The target was an HNH nuclease domain-containing protein from Mycobacteriales.

Target sequence: MATKTRAQLYERAHGCCEICGIWGANNAHHRRNRSQGRLDTLSNLMLLCGSGTTGCHGWVTEHPEESITEGWTIPRGDRRVPADVKVSRFDRVLGARRLVLLDDDGGIEEAA

Starting minibinder sequence: MSEEIKEQLPLMKKYQGDLTFEQFVESLKNSNVGQEYFKENGPPDDPKVQEMLKEMYEEYKKL

Folding the sequences together gives this model.
């Protein structure tokens, strides 16, 4: 992952888990698990707490159906680009998750 | 210290601030960069890895 992309991910997240809001998140989660193409885009990344088996990162791994519903995982058969897939993301002002679209420049757009 | 660790530590400092050594190691364990480091160099409780972690922590405190 490029240095600029990692810094932008942290800045968008303010160092907090983008699912639960907890301080100290350090795992870059890929919504679409890659093979080809540019999967290290900001729209395809979420900063999550935990590790491969713990926290929100672990939960997303263990619960693929729920994660697809929330937009945290984009399944192999889904051809949409990540920036067009709504995702349930923690909003620090609301103190709760809301649906958004993530762009590739670190922006967040509200989605209904 | 790898290029990836050199990039990770300032981000941890900026967003997590001052940490104890134990908190620093835990944050690194819960990062992609730290996980790769431990995979290549051994587990955090290995004495040789502990020496490397203490050197990283001294750099972290300076940031």
């Amino acid at each position: 992952m490029a240095t600029k992309t990692r810094a932008q991910l942290y800045e968008r997240a303010h160092g907090c888990c983008e699912i639960c809001g907890i301080w100290g998140a350090n795992n870059a989660h890929h919504r679409r698990n890659r093979s080809q193409g540019r999967l290290d885009t900001l729209s395809n990344l979420m900063l999550l707490c935990g590790s491969g088996t713990t926290g929100c990162h672990g939960w997303v791994t263990e619960h693929p159906e729920e994660s697809i519903t929330e937009g945290w995982t984009i399944p192999r058969g889904d051809r949409r680009v990540p920036a067009d897939v709504k995702v349930s993301r923690f909003d620090r002002v609301l103190g709760a998750r809301r649906l958004v679209l993530l762009d590739d420049d670190g922006g967040i757009e509200e989605a209904a | 210290m790898s290029e990836e660790i050199k990039e990770q530590l300032p981000l941890m400092k900026k967003y997590q601030g001052d940490l104890t050594f134990e908190q620093f190691v835990e944050s690194l364990k819960n990062s992609n960069v730290g996980q790769e480091y431990f995979k290549e160099n051994g587990p955090p409780d290995d004495p040789k890895v502990q020496e490397m972690l203490k050197e990283m922590y001294e750099e972290y405190k300076k940031l």

All structures and binding effects described here were computed, not measured.

Round 1 introduced L11F and N32H into the binder, and predicted affinity fell. In the starting design, L11 on helix 1 rested against target R6, A7 and Y10, while N32 on helix 3 lay against target A28 and hydrogen-bonded to its backbone. The variant could not be placed reliably, so crowding by either new ring was only a possibility. The starting design remained the baseline.

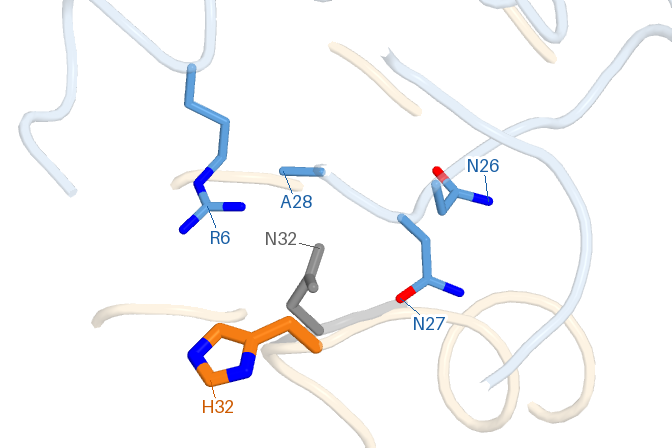
N32H overlaid on the earlier pose, with the old side chain gray, the new one orange, and target R6, N26, N27 and A28 blue. Here and below, any dashes link polar atoms that lie close in one sampled model; some don't hold up in repeat predictions, and the text doesn't count them.

Round 2 combined Q8E with N32I and was expected to reduce affinity sharply. Binder Q8 had hydrogen-bonded to target Y10 and N26. No trustworthy pose emerged, but glutamate lacks glutamine's hydrogen-bond donor, and an isoleucine side chain cannot bond to the backbone of target A28. Either loss could have mattered.

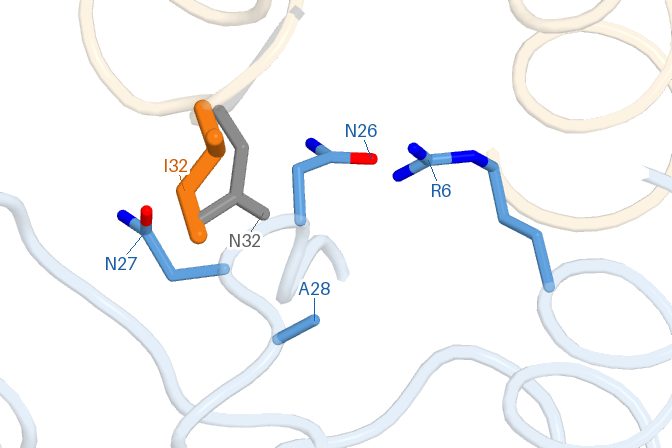
N32I on the earlier pose, beside target R6, N26, N27 and A28.

With N32H and Q35N, round 3 underperformed badly in silico. Binder Q35, on helix 3, had only grazed target N27 and S51, and asparagine would have had less reach. The new contacts were uncertain, though every setback so far had put a bulkier residue at binder position 32.

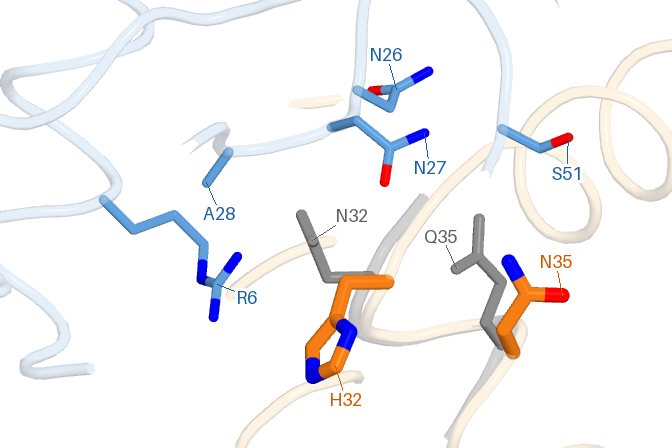
N32H and Q35N on the earlier pose, near target N27, A28 and S51.

Round 4, L11N with Q16E, was predicted to destabilize the complex. The first swap put a short polar group where leucine had covered the target helix. The second put a charge where binder Q16 had touched target G24 and bonded to its backbone. Without a dependable pose, both remained plausible causes.

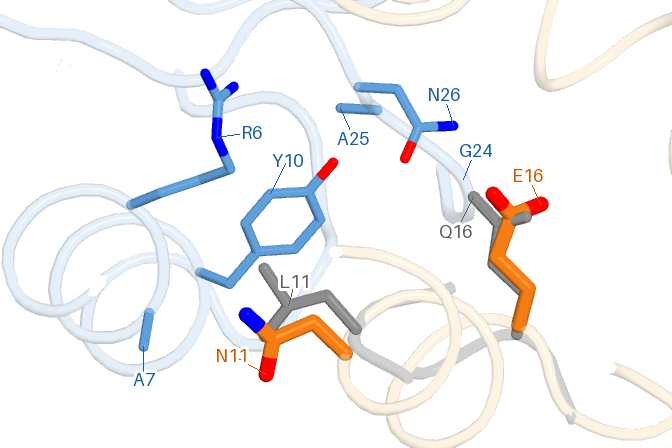
L11N and Q16E on the earlier pose, with target R6, A7, Y10 and G24.

Round 5 brought Q35E and E59D, and predicted affinity rose substantially. Where glutamine had made glancing contact, E35 settled against target S51 and hydrogen-bonded to the backbone of target G52, a natural pairing for a carboxylate and a loop NH group. Binder position 59, on helix 4, had no lasting target contact before or after, so E35 was the likelier contributor, although it was not tested alone. Despite losing the bond from the backbone of binder N30 to target N27, this design became the baseline.

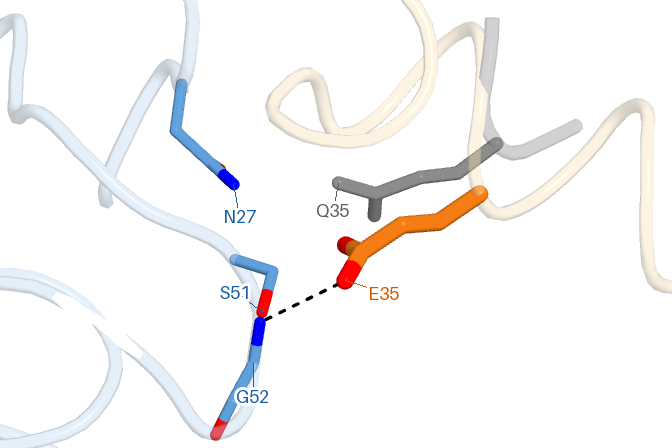
Q35E beside target N27, S51 and G52.

In round 6, L11M and E35D made predicted affinity fall steeply. Methionine covered target R6, A7 and Y10 as leucine had, and binder Q8 gained a bond to target R6. D35, however, lost hold of target S51 and G52. Aspartate carries the same charge on a shorter arm, which suggested that reach mattered here, though the more flexible methionine may also have had a cost.

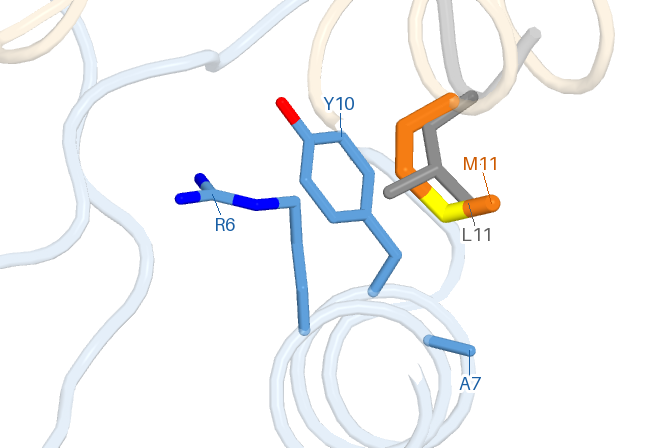
L11M against target R6, A7 and Y10.

The round 7 pair, Q8M and N32M, underperformed in silico. M8 traded the bond to target Y10 for contact with target N26, and M32 left target A28 to lie against target N27 and H57. Elsewhere, binder E4 gained a salt bridge to target R6, and binder S27 gained hydrogen bonds to target N26. These apparently did not make up for the polar contacts given up.

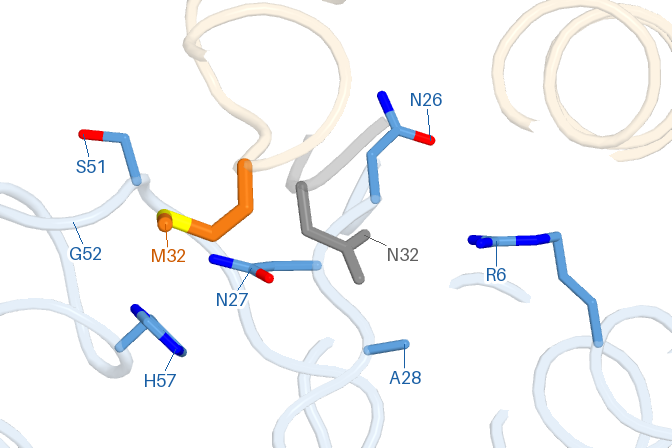
N32M among target residues including N27, A28 and H57.

Round 8 made the swaps E4D and E7D, and predicted affinity was essentially unchanged. D7 kept glutamate's hydrogen bond and packing with target T3. D4 formed a salt bridge with target R6, which E4 had only brushed, and binder Q8 added bonds to target R6 and N26. The contacts did not explain why these additions brought no gain, and neither swap was kept.

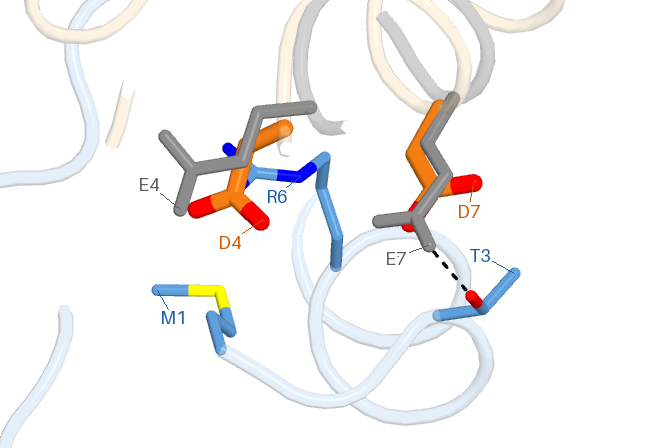
E4D and E7D near target M1, T3 and R6.

Round 9 paired E4K with E7D and was predicted to destabilize the complex severely. No reliable pose was obtained, but the variant differed from the previous one only at binder position 4, which implicated the lysine. Repulsion from nearby target R6 was a reasonable explanation, since either acidic residue had been tolerated there.

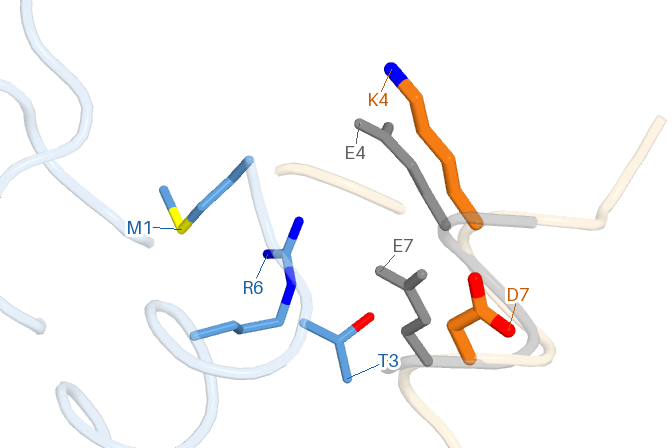
E4K and E7D on the earlier pose, by target M1, T3 and R6.

After Q16R and S27H in round 10, predicted affinity decreased greatly. In the baseline, Q16 lay against target W23 and G24 and bonded to target N26, which S27 on helix 2 just reached. A long cation and an imidazole may have fitted poorly around that target loop, but the variant's placement was too uncertain to tell.

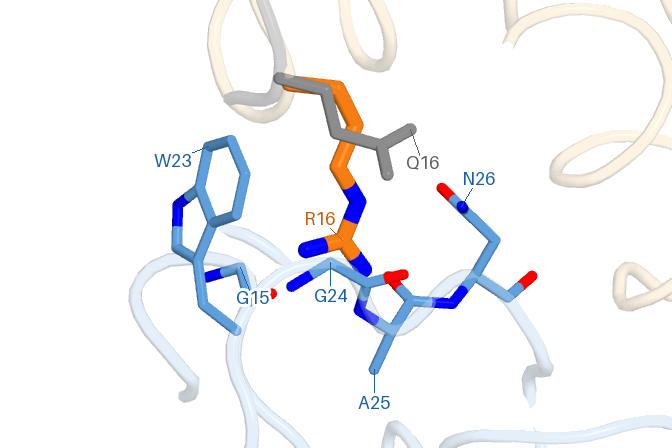
Q16R on the earlier pose, near target W23, G24 and N26.

Round 11, Q16N with E35D, was expected to reduce affinity. N16 still bonded to target N26 but no longer covered target W23 and G24, and D35 only skimmed target G52. Binder Q8 gained a bond to target R6. Each swap kept its functional group while removing a methylene, again pointing to side-chain reach.

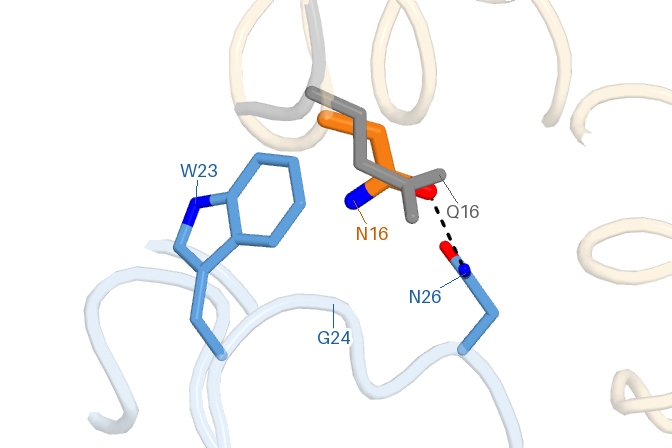
Q16N beside target W23, G24 and N26.

Y15F and N32D came in round 12, and predicted affinity increased. F15 retained tyrosine's packing with target Y10, H14 and G15 and its backbone bond to target W23. It also met target E11, which now formed a salt bridge with binder K14. D32 preserved asparagine's hold on target A28, adding contact with target N27 and a salt bridge to target R6. Aspartate plausibly suited this site by supplying a complementary charge without extra bulk. The two contributions could not be separated, and both swaps entered the baseline.

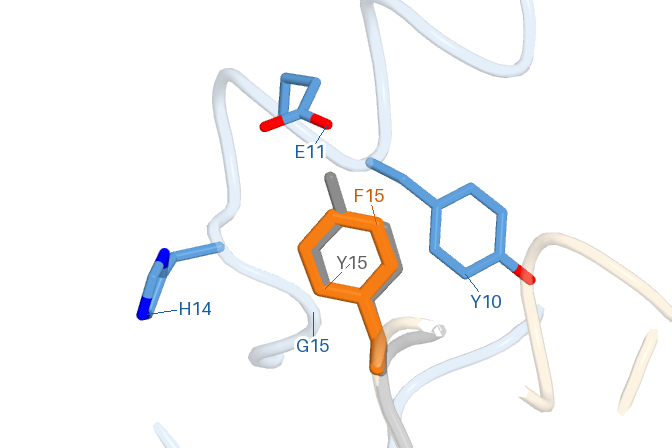
Y15F against target Y10, E11, H14 and G15.

Round 13 tried E7D with Q8E and underperformed by a wide margin in silico. In the baseline, E7 bonded to target T3 and Q8 to target Y10; the variant had no well-defined binding mode. Because E7D had been tolerated in round 8, suspicion fell on Q8E, which had also featured in round 2.

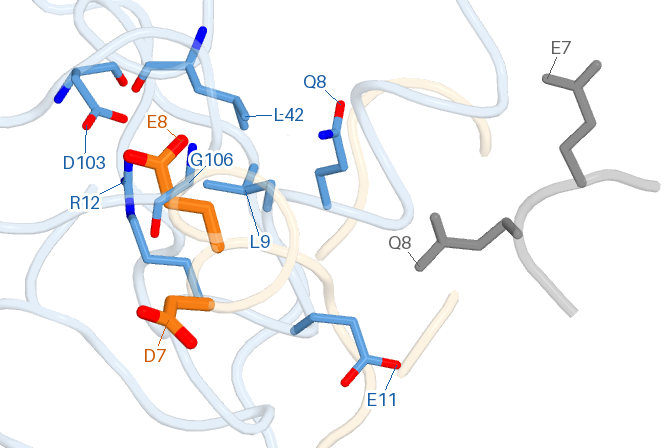
Q8E and E7D on the earlier pose, with target Q8, L9, E11, R12, L42, D103 and G106.

Round 14 introduced Q16E and D32E, and predicted affinity fell heavily. Binder Q16 had been bonding to the target's G24 backbone and to its N26, and glutamate could not have replaced it as a donor. Lengthening binder D32 might have displaced the carboxylate from target R6 and A28. With no credible pose, both ideas stayed conjectural.

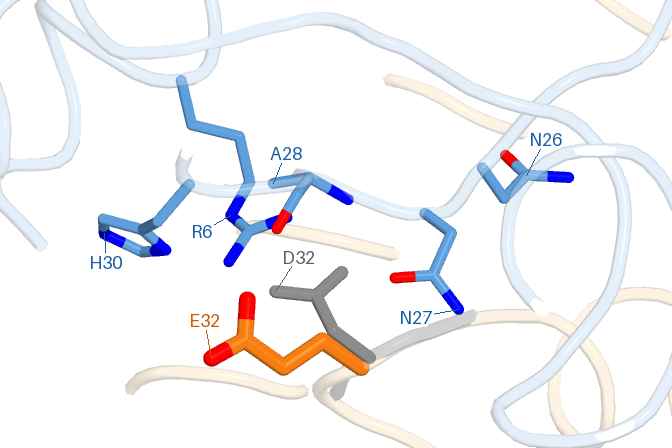
D32E on the earlier pose, near target R6, N27, A28 and H30.

The swaps of round 15, E7W and N30Q, were predicted to destabilize the complex. W7 still touched target T3 but lost the hydrogen bond. Q30, in a binder loop, stayed against target G50 and added bonds to the target's S51 backbone and T54, while binder E35 lost a bond to target N27. The losses seemingly outweighed the new bonds.

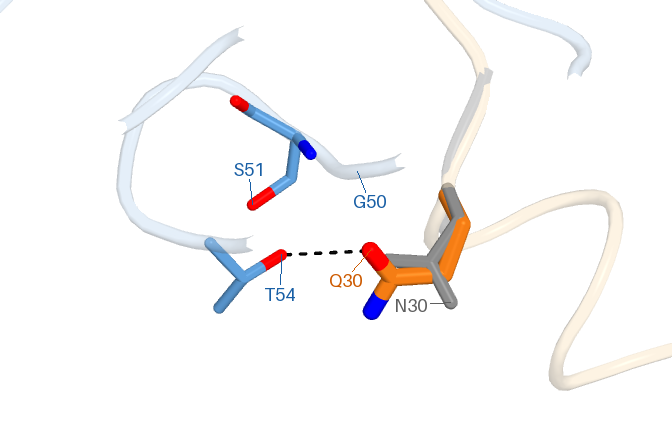
N30Q beside target G50, S51 and T54.

Round 16 combined Q8L with Q16F and was expected to enhance affinity. L8 gave up the bond to target Y10 and sat only lightly against target R6, Y10 and N26. F16 likewise surrendered glutamine's hydrogen bonds, but spread across target G15, W23, G24 and N26. Glycines leave the backbone exposed, which may have offered a good seat for a flat ring. Meanwhile, binder S27 bonded to target N26 through both backbone and side chain, perhaps replacing the lost polar partner. Both swaps were carried into the baseline.

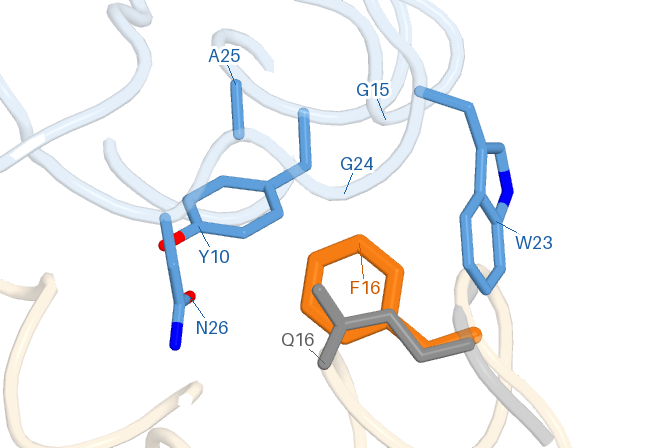
Q16F among target residues including G15, W23, G24 and N26.

With L8R and V33T in round 17, predicted affinity decreased sharply. R8 made hydrogen bonds to target Y10 and N26 but pressed its positive charge close to target R6, which T33, like valine before it, scarcely met. Binder E7 lost its bond to target T3, and binder F16 its contact with target G15. Repulsion between the arginines was a likely cause, echoing round 9.

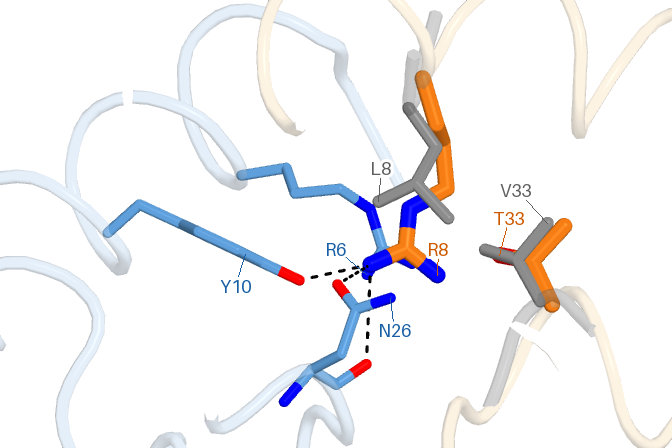
L8R and V33T near target R6, Y10 and N26.

Round 18, F15Y with S27Q, left predicted affinity about level. Y15 made the same contacts as phenylalanine, and Q27 kept serine's bonds to target N26 while adding one to the backbone of target G24. The salt bridge between binder K14 and target E11 disappeared, possibly offsetting that addition. The baseline stood.

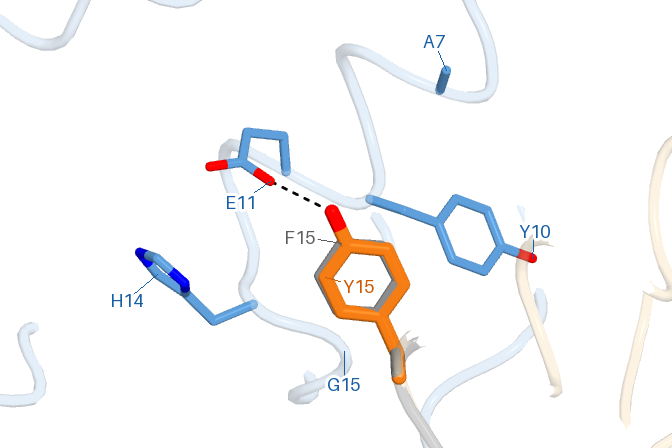
F15Y against target A7, Y10, E11, H14 and G15.

In round 19, E7A and F16W were predicted to destabilize the complex strongly. Alanine lost the bond to target T3 and hardly reached it. W16 extended phenylalanine's footprint to target Y10 and A25 and bonded to the backbone of target G15, but binder F15 lost its backbone bond to target W23. The larger ring may have nudged its neighbor out of register, though the alanine could equally have been responsible.

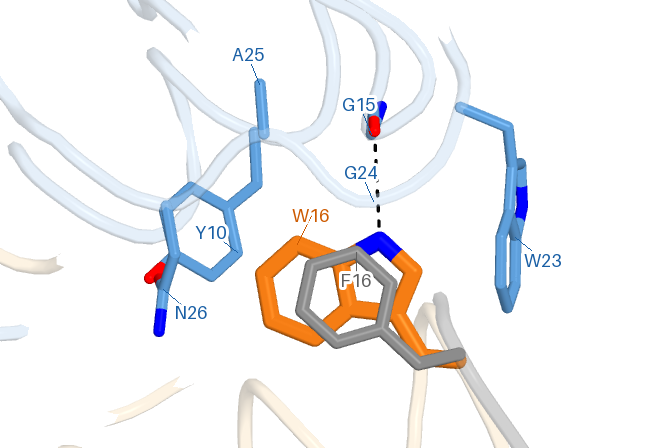
F16W with target Y10, G15, W23, G24, A25 and N26.

The best design overall came from round 16 and carried Q8L, Y15F, Q16F, N32D, Q35E and E59D. It far outperformed the starting design in silico, with a confidently predicted interface.

Final sequence: MSEEIKELLPLMKKFFGDLTFEQFVESLKNSDVGEEYFKENGPPDDPKVQEMLKEMYEDYKKL

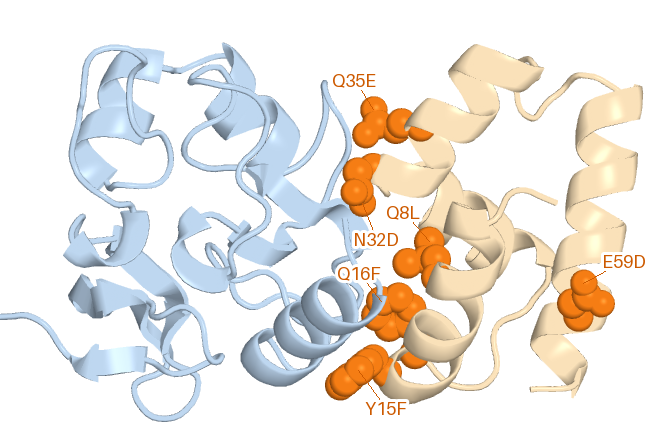
The final complex, with the target pale blue, the binder pale orange and side chains that differ from the start as orange spheres.

For this target, the predictions favored a hydrophobic face on binder helix 1: leucine at 11 against target R6, A7 and Y10, phenylalanine or tyrosine at 15 beside target Y10 and H14, and phenylalanine at 16 over target G15, W23 and G24. Polar contacts bordered that face, with an acid at binder position 7 bonding to target T3, binder K14 pairing with target E11, and binder S27 holding target N26. In the binder loop, N30 and S31 rested on target G50 and N26, respectively. On helix 3, the predictions preferred two acids of particular lengths: a short aspartate at 32 for target R6 and A28, and a longer glutamate at 35 for target N27, S51 and G52.

Designs fared worse computationally when they carried a positive charge at binder position 4 or 8 near target R6, glutamate at 8, a charge at 16, a larger residue at 32 or a shorter one at 35. So did those that replaced L11 or lost the bond to target T3. Because swaps came in pairs, most of these preferences were inferred from recurring patterns. Across the run, matching charge and side-chain length appeared to matter more to predicted affinity than simply adding contacts.